Biochemist: The site on fatty acid binding protein 6 from Percomorphaceae mixes oily side chains with charged and polar groups. How can a minibinder cover the former without stranding the latter away from water?

The target sequence is: MKFAGKYELESQSNYEEFLEAIDLVNAKTEHKVVTEVVQDGNDFTWTQSIPNWSWTNKFTVGQECELLTMKNIKFKALVTLENGKLSIPFPQYLFTAEIIDDKLVMTCVTPGEKGVTFRRVNKRI

The starting binder, of 69 residues, is: QNEELYRNATPEEREWYDVNYRKVQEALERRRRELGDSPAGRRQFRALAMFFSEMLLERFILFIAAQNQ

Co-folded model of the target and the binder:
Amino acid sequence: MKFAGKYELESQSNYEEFLEAIDLVNAKTEHKVVTEVVQDGNDFTWTQSIPNWSWTNKFTVGQECELLTMKNIKFKALVTLENGKLSIPFPQYLFTAEIIDDKLVMTCVTPGEKGVTFRRVNKRI
Amino acid sequence: QNEELYRNATPEEREWYDVNYRKVQEALERRRRELGDSPAGRRQFRALAMFFSEMLLERFILFIAAQNQ
């Protein structure tokens, strides 16, 4: 499965509660979050960026690696890739990623039956 | 990182953050009541709160970028 490429956030769902809470009245323009994936076999460099800010993780599928949350908190996780779906167990949610119709679909799922799924669809650019 | 961003922000940027932080906290409080006080409910709330905190940071960074254009 090939994840390598550069992607721009196209849409997201189940953020409606957050978006309704936040005041965007003075938002002038939207910079989209960009995701860049460099993949060499099982070795990944995964970067999310906005102008003047980036968040990068390097990991190898099948090995326990040290990773960073968006808030720069270090943790260790075993990254898996099964049936084209990449999974990273973050401290408080499960991150998954897969390619669907040439788009990068990323999901964060919080634990429990009343957990929520936050989904982002990213268009290849 | 997020504390440093706030510390270095302009008064307008800090005001945006403070307003939206309060609104996010109000939304999370409603969710806290729905999830209940059980250990599982508290774990689910902490996960949601962490995720919303990351999203607020992302939107703050976007707001700052827009102000600098």

Structural biologist: We can compare replacements in the binder to see. Both the structures and the changes in binding are computed by a model, not measured.

Biochemist: What does Q1T/M55I do?

Structural biologist: It ranks better and becomes the working design. In binder helix 3, M55 lies against target Y15 and F18, whereas I55 meets target L19 as the pose shifts. Binder position 1 loses its faint contacts. Neither replacement can be credited alone.

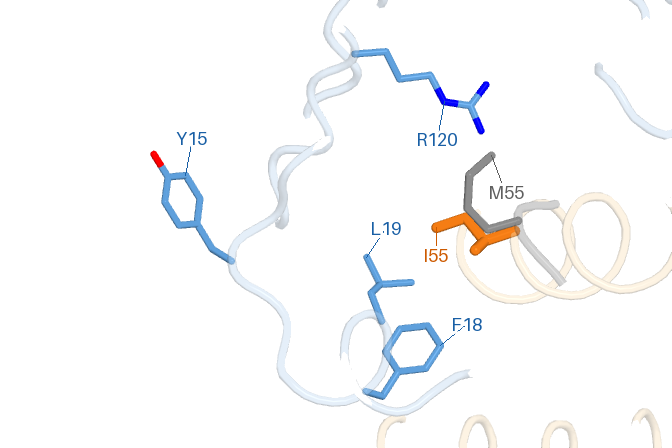
M55I near target Y15, F18 and L19, with the old side chain gray, the new one orange and target residues blue. Only one of the repeated predictions is pictured each time, with dashes for its possible hydrogen bonds; some don't hold up in repeat predictions, and the text doesn't count them.

Biochemist: And L35Q/E54Y/E58Y?

Structural biologist: That candidate ranks far worse, with no reliable pose. In the working design, L35 touches target K114, E54 hydrogen-bonds to target Q92, and E58 forms a salt bridge with target R120. Tyrosines would remove that charge pairing and might crowd the site.

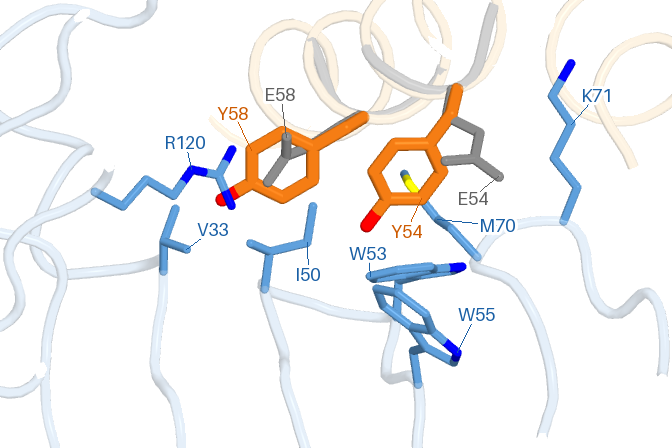
E54Y/E58Y laid onto the earlier pose, near target M70, K71 and R120.

Biochemist: What about K23H, in helix 2?

Structural biologist: The predicted effect is negative. Lysine only grazes target F18 and A21. Histidine settles against target A21, but binder I55 loses target L19, which may outweigh the local gain.

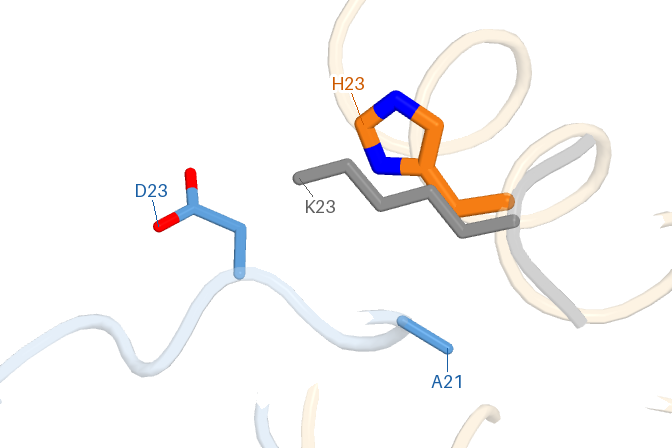
K23H beside target A21 and D23.

Biochemist: How does A27N/F51L fare?

Structural biologist: It ranks about the same and is not kept. Binder N27 has less contact with target F18 than alanine does. In helix 3, L51 retains phenylalanine's contacts with target Y93, C108 and F118, though not T110, so another hydrophobic side chain seems tolerable there.

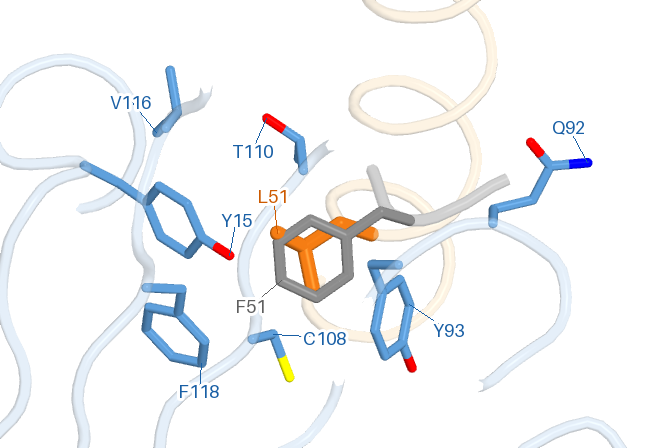
F51L among target Y93, C108, T110 and F118.

Biochemist: What happens with A47E/E54S/L57I?

Structural biologist: The predicted effect is strongly negative, and the binder cannot be placed with confidence. Beforehand, its A47 sits against target Q92 and P111, while its E54 and L57 cover target M70 and K71. Glutamate may fit poorly in alanine's space, but any of these replacements could be responsible.

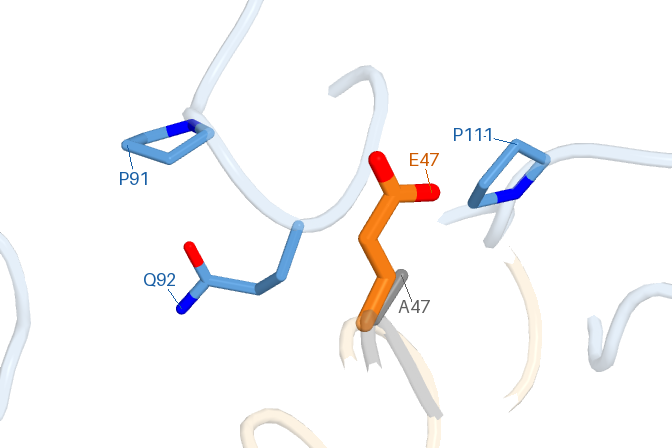
A47E overlaid on the earlier pose, near target P91, Q92 and P111.

Biochemist: And N2E/K23H/R59Q?

Structural biologist: This ranks better, and all three are carried forward in a shifted pose. Binder R59 sits near target R120, positive beside positive. Neutral Q59 plausibly relieves that repulsion, while hydrogen-bonding to target Y15 and the K28 backbone and nestling against target L19, L24 and A27. In helix 1, E2 gains a salt bridge with target K71, and binder H23 bonds to the backbone of target D23. Since K23H alone ranks worse, it either depends on the new setting or is carried by its companions.

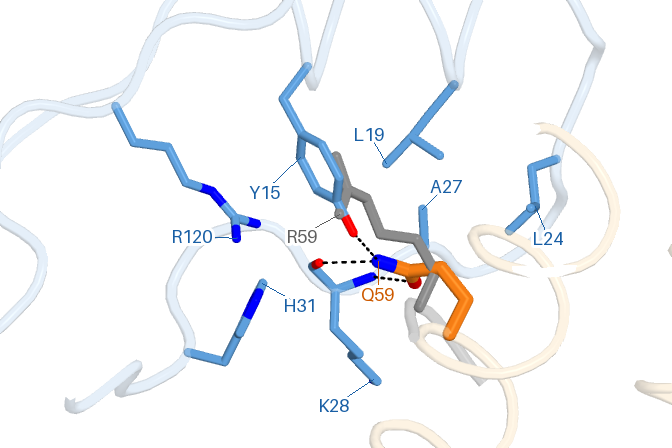
R59Q among target Y15, L19, L24, K28 and R120.

Biochemist: From there, what does H23R/L62Y give?

Structural biologist: A worse ranking. Binder R23 touches target D23 and V25 but lacks histidine's backbone hydrogen bond. In helix 3, L62 contacts target K28, H31 and I50, while tyrosine keeps only I50. Either loss could matter.

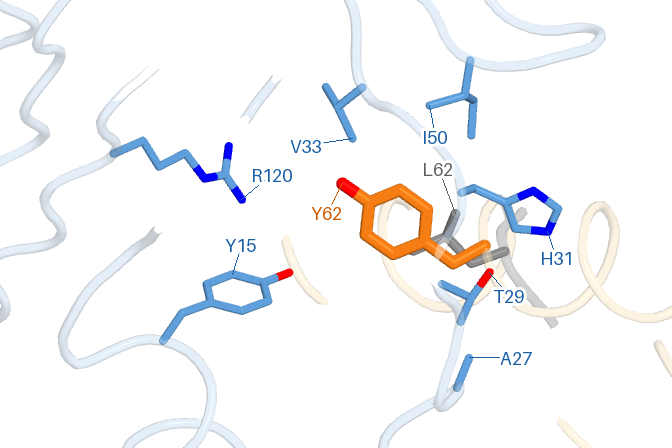
L62Y near target H31, V33 and I50.

Biochemist: What about Q44M?

Structural biologist: Its predicted effect is negative. This helix 3 side chain moves from target G112 to T110 and V116, while binder L48 and F51 lose those same partners, respectively. Methionine may simply compete with its neighbours for the surface.

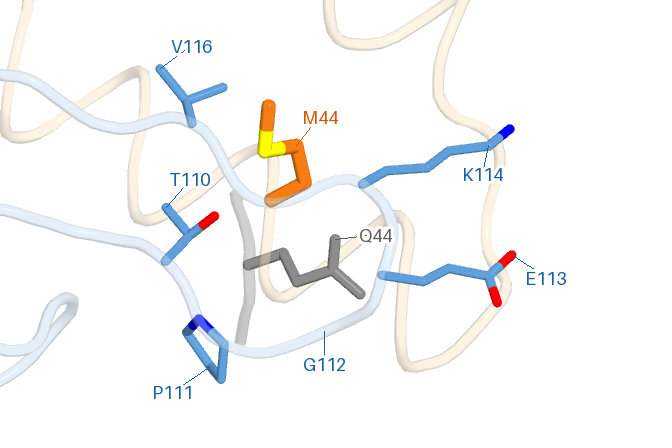
Q44M near target T110, G112 and V116.

Biochemist: How does S53E/E54N compare?

Structural biologist: It ranks far worse. Binder E53 turns a glancing contact with target K71 into a salt bridge. Binder N54 stays against target M70 and K71 but loses the hydrogen bond to target Q92. These contacts do not explain so large a drop.

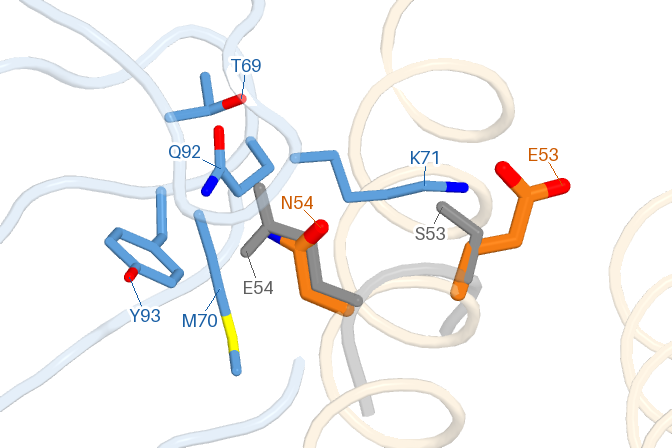
S53E/E54N beside target M70, K71 and Q92.

Biochemist: And A47G?

Structural biologist: The predicted effect is large and negative. Alanine rests on target Q92 and P111, whereas glycine hardly reaches target Q92 and T110. Removing the methyl group probably costs both packing and helix stability, since glycine makes a backbone more flexible.

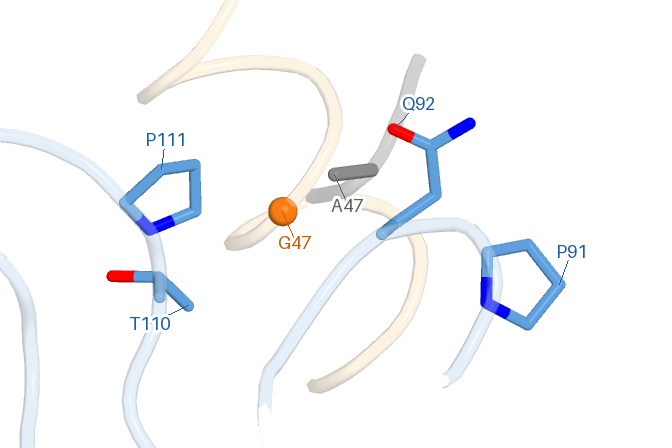
A47G near target Q92, T110 and P111.

Biochemist: What does I61L do?

Structural biologist: The ranking is essentially unchanged, and I61 stays. Both isomers reach from helix 3 to target I50 and W53, suggesting that this patch cares more about hydrophobic bulk than about branching.

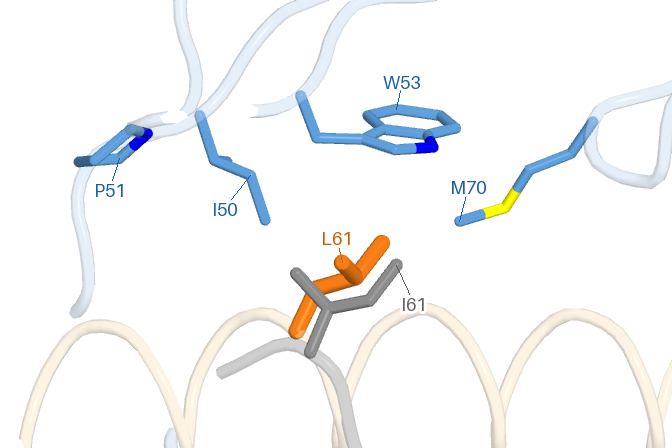
I61L beside target I50 and W53.

Biochemist: And the candidate with S53D/Q59E?

Structural biologist: It ranks worse. Binder D53, like serine, only brushes target K71. Binder E59 hydrogen-bonds to target Y15 and H31 but loses target L19, A27 and K28, including the backbone bond. Glutamine's amide can donate a hydrogen bond where glutamate cannot, which may contribute.

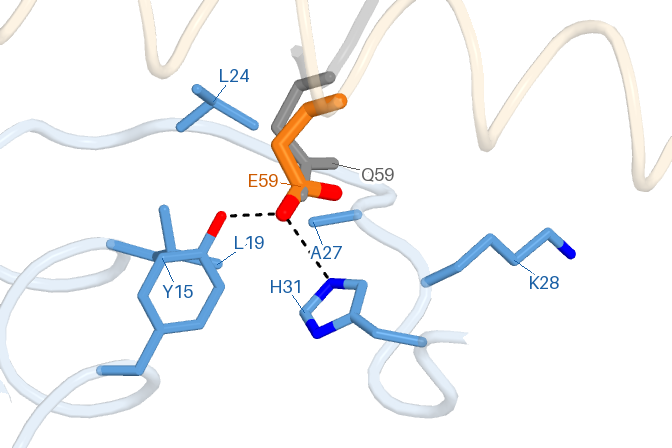
Q59E among target Y15, L24, K28 and H31.

Biochemist: What comes of R31K/A47T/E54L?

Structural biologist: The predicted effect is positive, making this the working design. Binder T47 trades alanine's packing for hydrogen bonds to target T110 and the Q92 backbone. Binder L54 gives up the bond to target Q92 but stays on target M70 and K71, where leucine may suit the methionine and the lysine's hydrocarbon stem. In helix 2, K31 loses arginine's bond to the target K114 backbone. Their separate contributions are unresolved.

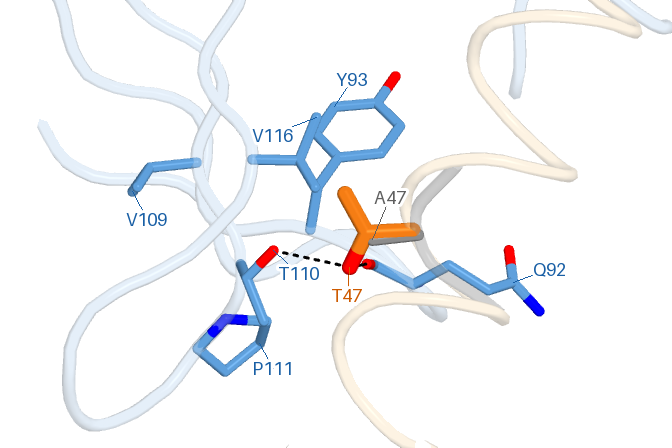
A47T near target Q92, T110 and P111, with the old binder laid onto the new pose.

Biochemist: How about R46E/M50L/Q59R?

Structural biologist: That ranks far worse and yields no trustworthy pose. In the working design, R46 skims target Q92, and M50 lies on target Q92 and Y93. Restoring arginine at binder position 59 could disrupt glutamine's network and revive the repulsion with target R120, though it is not tested alone.

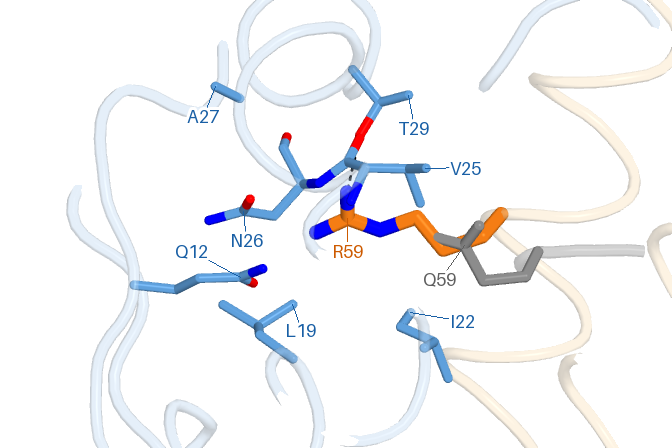
Q59R with target L19, I22, V25 and A27.

Biochemist: And R43L/T47Q?

Structural biologist: The predicted effect is strongly negative. Binder position 43 loses its light touch on target T110 and P111. Binder Q47 still bonds to target T110 but not to the Q92 backbone, and binder F51 loses target T117 and F118. The longer glutamine may disturb how helix 3 sits.

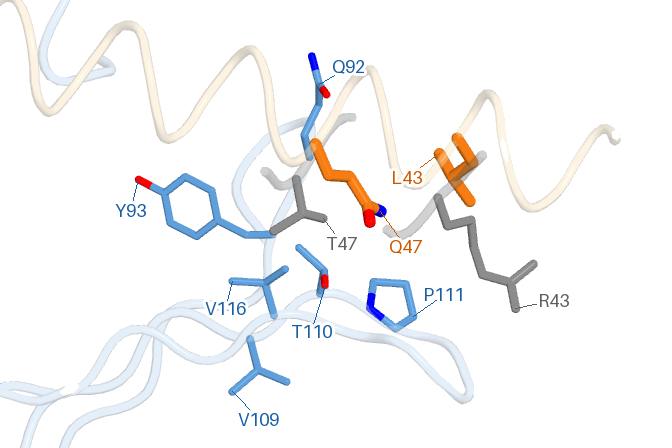
R43L/T47Q near target Q92, T110 and P111.

Biochemist: What does T1Q do?

Structural biologist: It ranks better, so the starting glutamine returns to the working design. At the binder's tip, threonine just grazes target N72, while glutamine also brushes target W53, M70 and K71. Such faint contacts do not clearly explain the gain.

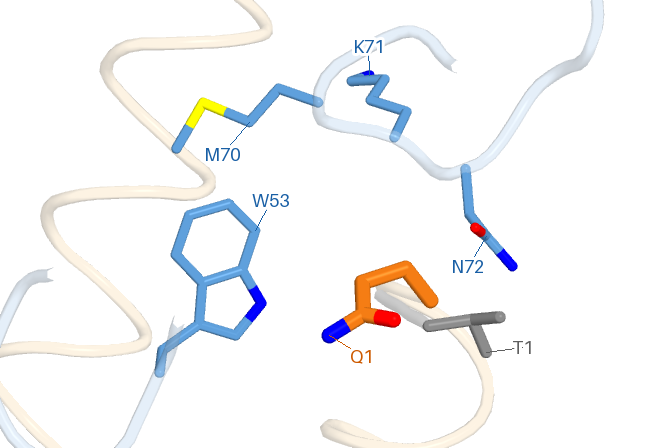
T1Q near target W53, M70, K71 and N72.

Biochemist: What about L54E/L57Y?

Structural biologist: This candidate ranks worse. Binder E54 adds hydrogen bonds to target Q92 and the M70 backbone but loses leucine's contact with target K71. Binder Y57 keeps target M70 and K71 and adds a bond to target W53. The new bonds may not repay the cost of taking polar groups out of water, and binder H23 and V24 also lose target I22.

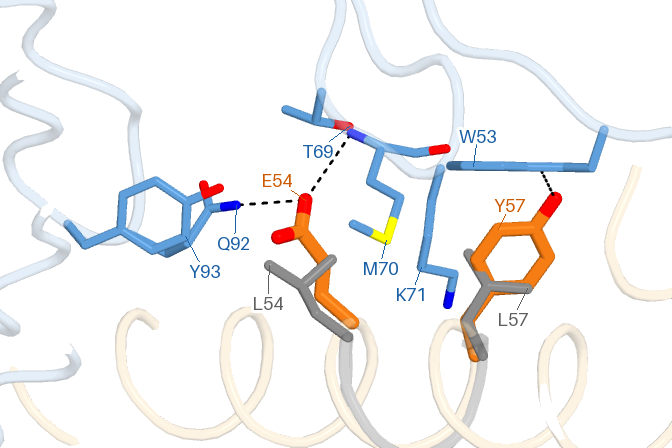
L54E/L57Y beside target W53, M70, K71 and Q92.

Biochemist: And N20M/I61L?

Structural biologist: It ranks far worse, with no dependable pose. In helix 2, N20 lies against target L24 and V25 and hydrogen-bonds to the V25 backbone, a bond methionine cannot replace. Because I61L alone is neutral in an earlier working design, N20M is the likelier cause.

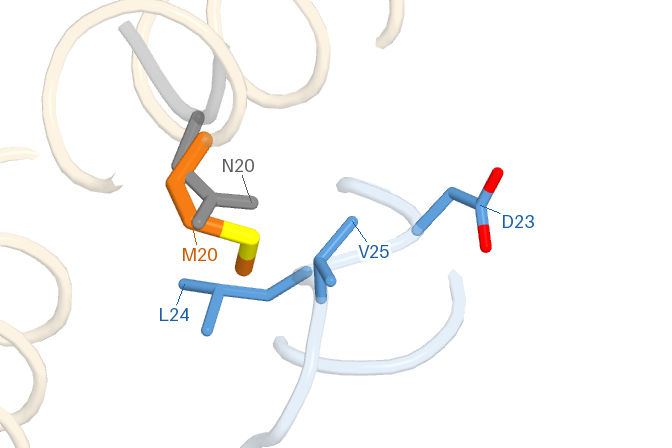
N20M laid onto the earlier pose, beside target D23, L24 and V25.

Biochemist: Which design comes out best overall?

Structural biologist: The one carrying N2E/K23H/R31K/A47T/E54L/M55I/R59Q. It ranks far better than the start, and its predicted interface is confident.

Its sequence is: QEEELYRNATPEEREWYDVNYRHVQEALERKRRELGDSPAGRRQFRTLAMFFSLILLEQFILFIAAQNQ

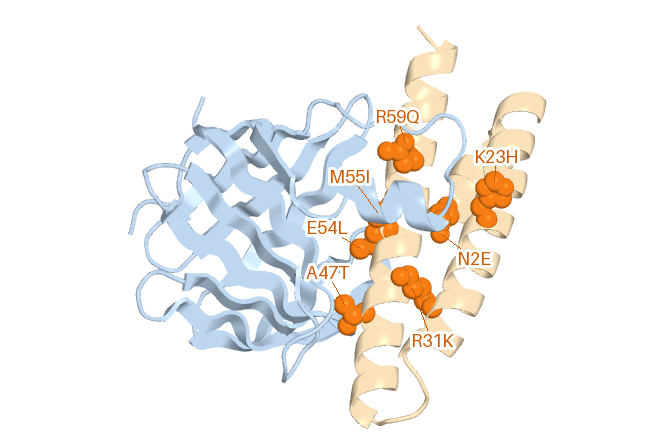
The whole final complex, with the target pale blue, the binder pale orange and side chains that differ from the start as orange spheres.

Biochemist: So what does this target want from a binder?

Structural biologist: The predictions favor a largely hydrophobic face on helix 3. Binder F51 sits among target F18, Y93, C108 and F118, and binder L48, F52 and I55 also cover target F18. Binder L54 and L57 lie on target M70 and K71, while binder I61 and L62 gather around target I50.

They also favor well-placed polar groups: a compact threonine at binder position 47, a neutral amide at 59, and acids at 2 and 58 to pair with target K71 and R120, respectively. From helix 2, N20 and H23 hydrogen-bond to the backbone of the target loop at V25 and D23.

They argue against glycine or long side chains at binder position 47, either charge at 59, and methionine at 20 or 44, though several of these lessons rest on combined replacements. An extra salt bridge or hydrogen bond does not guarantee better predicted binding, so weigh each against the contacts lost with it.